The target is a DUF3617 family protein from Sphingomonadaceae.

Target sequence: MKDGGYRMTTGLHALRVAVTMLIAASPTASQALSAPPLKGLEPGEWELRERPEEGERGGVRNICLADMRQLIQLRHARNSCKRLTVDESAKRLAISYDCAGAGGGRTDIRIETPRLVQIRSQGVADGAPFSFSMEARRIGACH

Starting binder sequence: DDNYYFLQIFVIEKNPKDSPDIKEELVPKEEFTDEKADEIIEKYVKEYKKDKKADFIYVFDNKKMKWKEIKLN

Every structure and every verdict on binding here is computed from a model of the interface, not measured.

## Mutant 1

Q: What does Lys17→Glu + Glu24→Ser do to the starting binder?

A: The pair is predicted to be harmful, so the start remains the incumbent, the best design so far. Binder Lys17, in a loop, has no lasting target contact, while Glu24, on strand 2, forms a salt bridge with target Arg106. The mutant cannot be placed reliably on the target. Losing the bridge is a plausible cause, since serine is short and uncharged, though other contacts might be able to replace it.

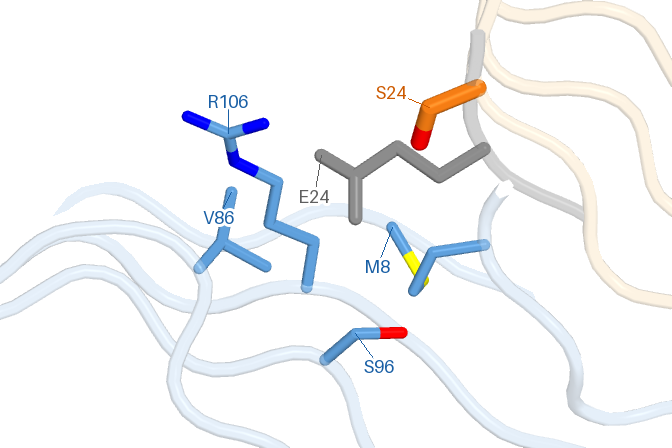
Glu24→Ser near target Val86, Ser96 and Arg106, with the old side chain gray, the new one orange and target residues blue. Here and below, any dashes link polar atoms that lie close in one sampled model; the discussion ignores those that don't recur across predictions.

## Mutant 2

Q: How does Tyr4→Gln + Ile22→Phe + Phe60→Ile fare?

A: It is predicted to be harmful, and the incumbent stays. Beforehand, binder Tyr4 makes no consistent contact, Ile22 grazes target Asp98, Gly103 and Gly104, and Phe60, on binder strand 3, rests against target Gln122. The mutant has no dependable pose. A ring may fit poorly at position 22 or be missed at position 60, but these effects cannot be separated.

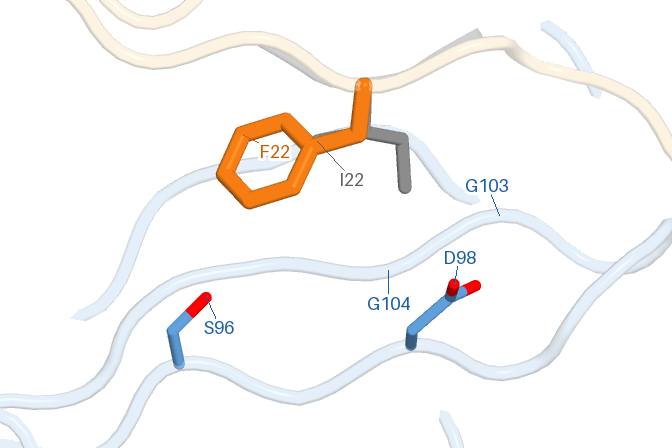
Ile22→Phe beside target Ser96, Asp98, Gly103 and Gly104.

## Mutant 3

Q: What follows from Ile22→Met + Lys23→Tyr, both on binder strand 2?

A: This mutant is predicted to be very helpful and becomes the incumbent. Met22 packs against target Asp98 and Gly104, which isoleucine only brushes. Tyr23 lightly touches target Met8, where lysine has no regular partner. The binder also shifts, bringing its Gln8 against target Gln122 and its Pro20 against target Gly103. Flexible methionine may lie well on the backbone that glycines leave exposed, although tyrosine could share the credit.

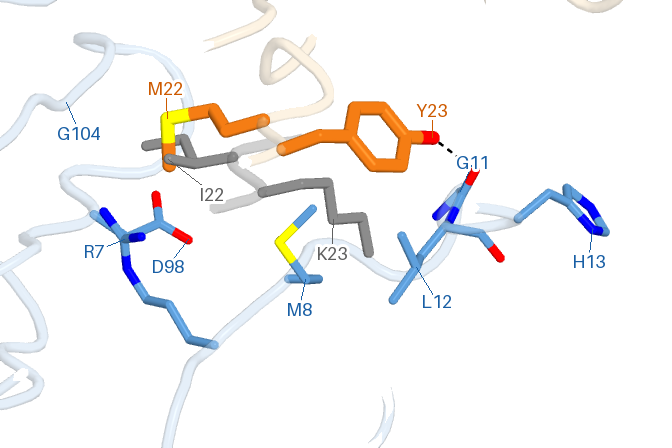
Ile22→Met + Lys23→Tyr with target Arg7, Met8, Asp98 and Gly104.

## Mutant 4

Q: What is the effect of Lys17→His + Lys36→Leu?

A: The change is predicted to be harmless, ranking about level with the incumbent, and is not kept. Binder position 17 skims target Gly101 with either side chain. On the binder's helix, Leu36 gains packing against target His13, but the pose moves and binder Lys66 loses a salt bridge to target Glu54. Gain and loss may cancel.

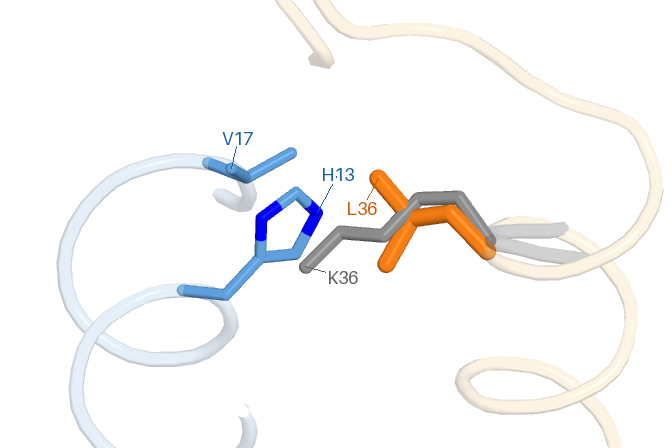
Lys36→Leu near target His13 and Val17, with the old binder laid onto the new pose.

## Mutant 5

Q: How does strand 2 respond to Tyr23→Val + Glu24→Ile?

A: Together they are predicted to be very harmful and are dropped. In the incumbent, Tyr23 just reaches target Met8, while Glu24 packs against target Tyr6 and Arg106, hydrogen bonding to the former and pairing with the latter's charge. Isoleucine's side chain can form neither polar link. That may matter, but without a trustworthy pose the cause is uncertain.

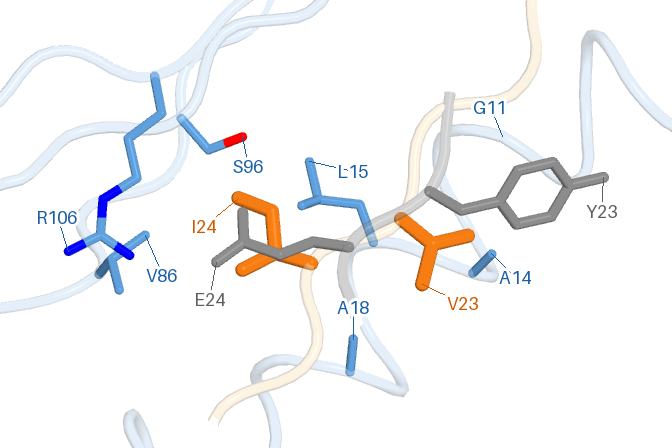
Tyr23→Val + Glu24→Ile with target Ala14, Leu15, Val86, Ser96 and Arg106.

## Mutant 6

Q: What happens with Met22→Tyr + Lys43→Leu + Tyr44→Leu?

A: The combination is predicted to be very harmful, leaving the incumbent in place. Binder helix positions 43 and 44 have no stable target contact before or after. Tyr22 trades methionine's packing on target Asp98 and Gly104 for a hydrogen bond to target Ser96. In the shifted pose, binder Trp67 also bonds to the backbone of target Phe130. As in mutant 2, a rigid ring may suit position 22 poorly, though the helix mutations could also disturb the fold.

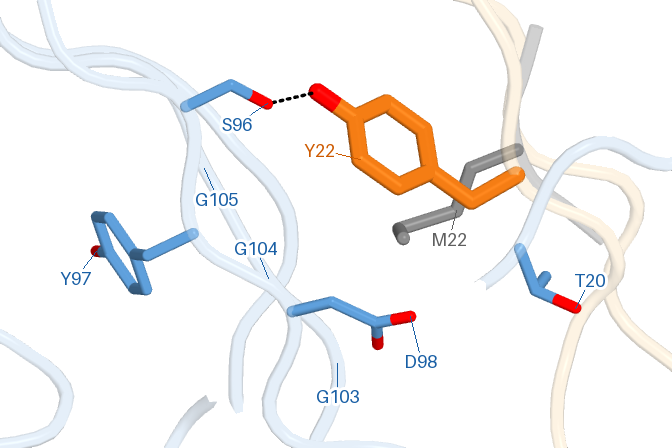
Met22→Tyr among target Ser96, Asp98, Gly104 and Gly105.

## Mutant 7

Q: Where does Ser19→Gly + Asp21→Pro leave the design?

A: It is predicted to be very harmful and is set aside. The binder's loop residue Ser19 packs against target Ala100 and hydrogen bonds to the backbone of target Gly101, whereas glycine hardly meets either. Binder position 21 has no firm contact in either form, and its Gln8 loses packing on target Gln122 as the pose moves. Glycine probably loosens a loop anchor, and proline may distort strand 2.

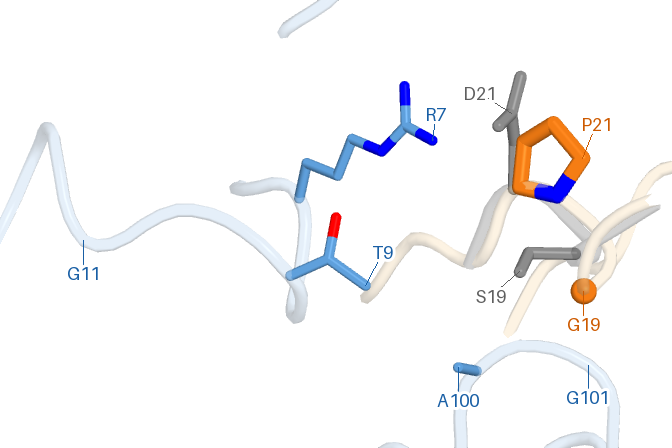
Ser19→Gly + Asp21→Pro near target Arg7, Ala100 and Gly101.

## Mutant 8

Q: How does Lys17→Ile + Tyr23→Ala compare with the incumbent?

A: These mutations are predicted to be harmful, and neither is retained. Binder position 17 still grazes target Gly101, and position 23 swaps a faint contact with target Met8 for one with target Arg7. Those differences explain little. The cost may be indirect, since the binder shifts and its Ser19 loses the hydrogen bond to target Gly101.

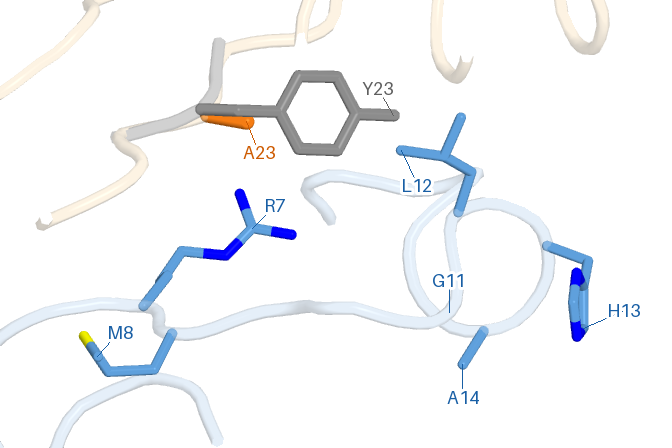
Tyr23→Ala beside target Arg7, Met8, Leu12 and His13.

## Mutant 9

Q: What comes of Asp21→Asn + Tyr58→Val?

A: The pair is predicted to be very harmful, so the incumbent stands. Binder Asp21 has no persistent partner, while Tyr58, on strand 3, lies against target Pro129. No convincing pose emerges for the mutant. Aromatic rings stack well on proline, making the lost tyrosine the likelier, though unisolated, cause.

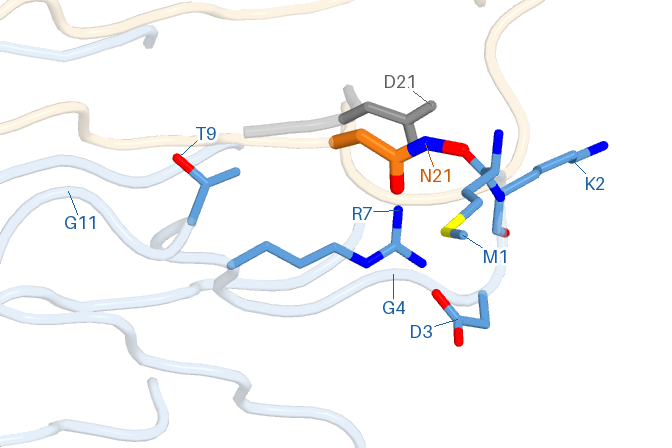
Asp21→Asn near target Gly4, Arg7 and Thr9.

## Mutant 10

Q: What does Gln8→Leu + Phe56→Arg do?

A: It is predicted to be helpful, and both mutations enter the incumbent. On binder strand 1, Leu8 gives up glutamine's hydrogen bond to target Gln122 but keeps the packing. Position 56 has no steady contact either way. As the binder resettles, its Phe6, Phe10 and Met22 gain packing on target Gln122, Gly104 and Gly105, respectively, while its Ile12, Pro20 and Met22 lose packing on target Val124, Gly103 and Asp98. Leucine may seat the sheet better, but arginine could contribute too.

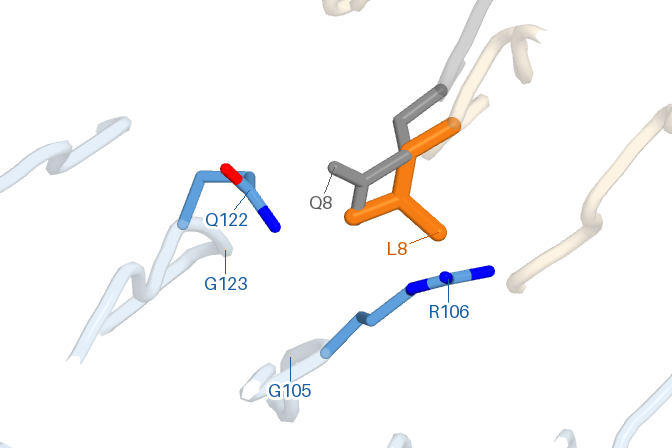
Gln8→Leu with target Gly105, Arg106, Gln122 and Gly123.

## Mutant 11

Q: How does the binder take Asp21→Trp + Trp67→Asp?

A: This exchange is predicted to be harmful and is discarded. In the current incumbent, Asp21 forms a salt bridge with target Arg7, which tryptophan merely brushes. Trp67, on binder strand 4, covers target Gln122, Gly123, Pro129 and Phe130 and hydrogen bonds to the Phe130 backbone, whereas aspartate only grazes target Ser131. New packing by binder Leu8, Phe10 and Ile12 in the altered pose apparently cannot repay these losses.

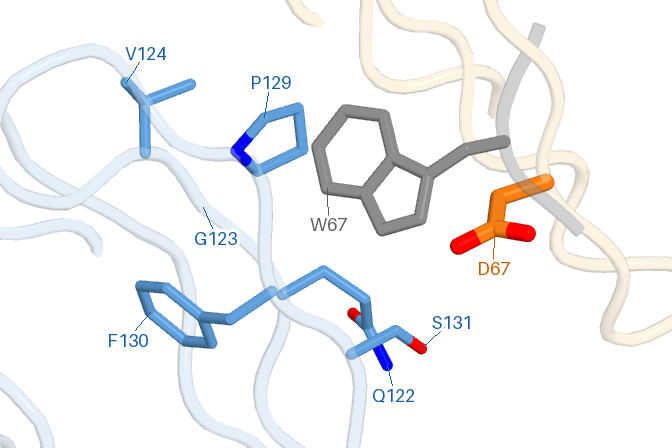
Trp67→Asp over target Gln122, Gly123, Pro129, Phe130 and Ser131.

## Mutant 12

Q: What results from Phe6→Tyr + Trp67→Phe?

A: The mutant is predicted to be harmless but about neutral, so the incumbent is unchanged. Binder Tyr6 keeps its packing on target Arg106, leaves target Gln122 and hydrogen bonds to target Asp108. Binder Phe67 loses target Phe130, hydrogen bond included, yet still covers target Gln122, Gly123 and Pro129 and adds Ser131. Other contacts are traded as the pose adjusts. Keeping both rings may preserve what matters most.

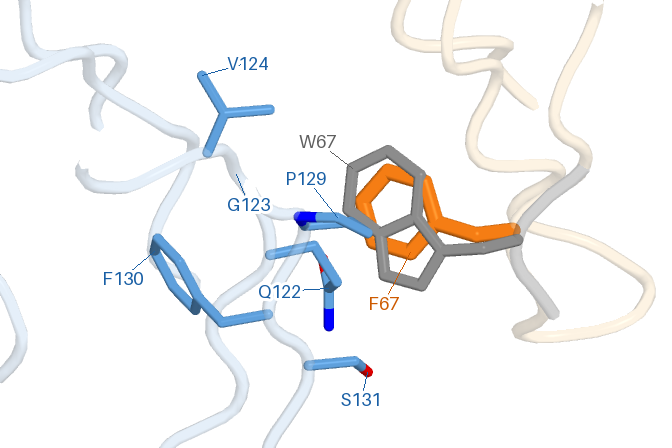
Trp67→Phe over target Gln122, Gly123, Pro129, Phe130 and Ser131.

## Mutant 13

Q: What is the effect of Glu13→Tyr + Glu24→Leu + Lys52→Pro?

A: The set is predicted to be helpful, and all three are carried forward. Binder positions 13 and 52 hold no regular target contact before or after. Position 24 loses its hydrogen bond to target Ser96 and its salt bridge to target Arg106. Instead, leucine packs against target Tyr6 and Val86, and its backbone hydrogen bonds to that of Tyr6. With the pose shifted, binder Leu26 likewise pairs with the backbone of target Gly4.

Strand pairing and nonpolar packing seem to outweigh the bridge. Serine in mutant 1 may be too small for this role. In mutant 5, isoleucine's different branching or the accompanying loss of Tyr23 may interfere.

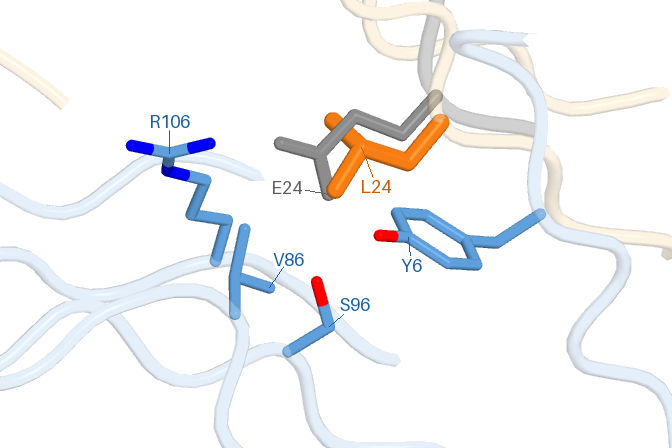
Glu24→Leu among target Tyr6, Val86, Ser96 and Arg106.

## Mutant 14

Q: How does Asp2→Gly + Tyr58→Glu fare?

A: It is predicted to be very harmful and is not adopted. Glycine removes the salt bridge between binder Asp2 and target Arg92, and Glu58 scarcely reaches target Pro129, where tyrosine packs. Binder Pro20 and Trp67 also lose packing on target Gly101 and Gln122, respectively. With mutant 9, this suggests a need for the ring at position 58, though the lost bridge may add to the cost.

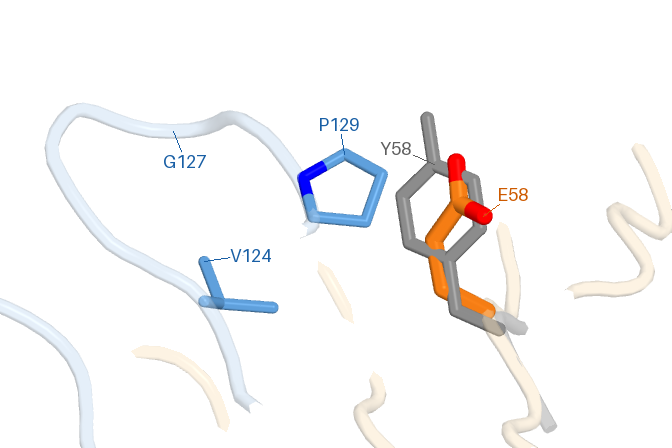
Tyr58→Glu beside target Val124, Gly127 and Pro129.

## Mutant 15

Q: What happens with Leu8→His + Trp67→Met?

A: The two are predicted to be very harmful, and the incumbent holds. Binder His8 still packs on target Gly105, adds target Arg106, and replaces packing on target Gln122 with a hydrogen bond. Met67 retains only target Pro129 from tryptophan's broad footprint. The binder moves, and its Phe10 and Met22 lose some contacts while others form. The missing flat ring is a likely cost, and a polar residue at position 8 evidently does not rescue it.

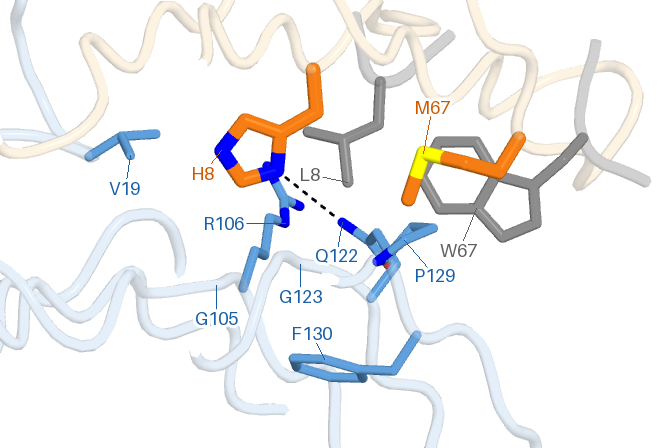
Leu8→His + Trp67→Met with target Gly105, Arg106, Gln122 and Pro129.

## Mutant 16

Q: What does Leu8→Tyr + Ile12→Val + Phe60→Thr do?

A: This trio is predicted to be very harmful and is rejected. In the incumbent, Leu8 packs against target Gly105 and Gln122, Ile12 skims target Val124, and Phe60 also leans on target Gln122. The mutant's placement is too uncertain to read contacts from. Tyrosine may crowd leucine's space, while threonine removes the same ring lost in mutant 2.

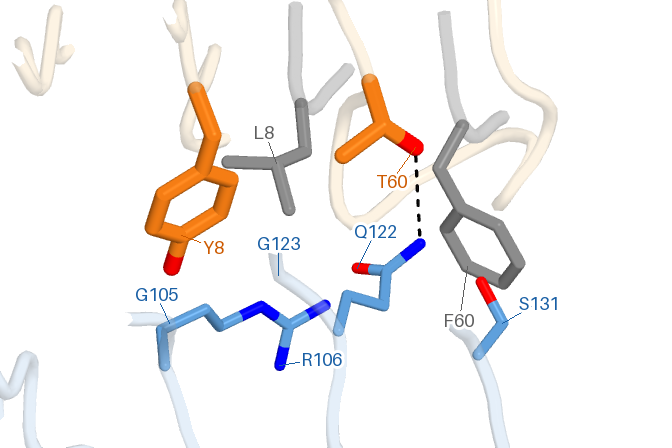
Leu8→Tyr + Phe60→Thr near target Gly105, Arg106, Gln122 and Ser131.

## What the predictions favor

The best design overall is mutant 13, predicted to bind far better than the start. It carries Gln8→Leu + Glu13→Tyr + Ile22→Met + Lys23→Tyr + Glu24→Leu + Lys52→Pro + Phe56→Arg.

Final binder sequence: DDNYYFLLIFVIYKNPKDSPDMYLELVPKEEFTDEKADEIIEKYVKEYKKDPKADRIYVFDNKKMKWKEIKLN

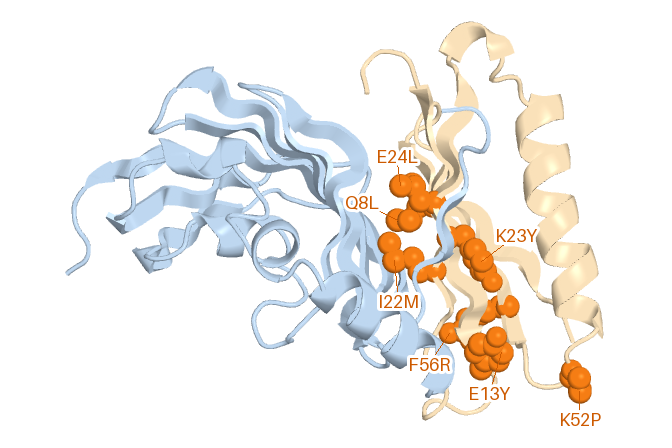
The final complex, with the target pale blue, the binder pale orange and side chains that differ from the start as orange spheres.

Because every mutant combines mutations, preferences at single positions are inferences. The predictions favor a largely nonpolar binder sheet over target Gly104, Gly105, Gln122, Gly123 and Pro129. On the binder, that means leucine at 8, flexible methionine at 22 and aromatic rings at 6, 58, 60 and 67, alongside the unvaried Phe10. Tyrosine at 6 with phenylalanine at 67 is tolerated.

Along strand 2, they favor binder Leu24 and Leu26, which pair with the backbone of target Tyr6 and Gly4 and pack against target Tyr6 and Val86. Polar anchors complete the interface: binder Ser19 to target Gly101, binder Asp21 and Tyr23 to target Arg7, and binder Asp2 to target Arg92.

The predictions disfavor binders with rings at 8 or 22, nonaromatic residues at 58, 60 or 67, small residues at 23, or serine or isoleucine at 24. They also weigh against removing the polar anchors or giving up broad packing for an isolated hydrogen bond.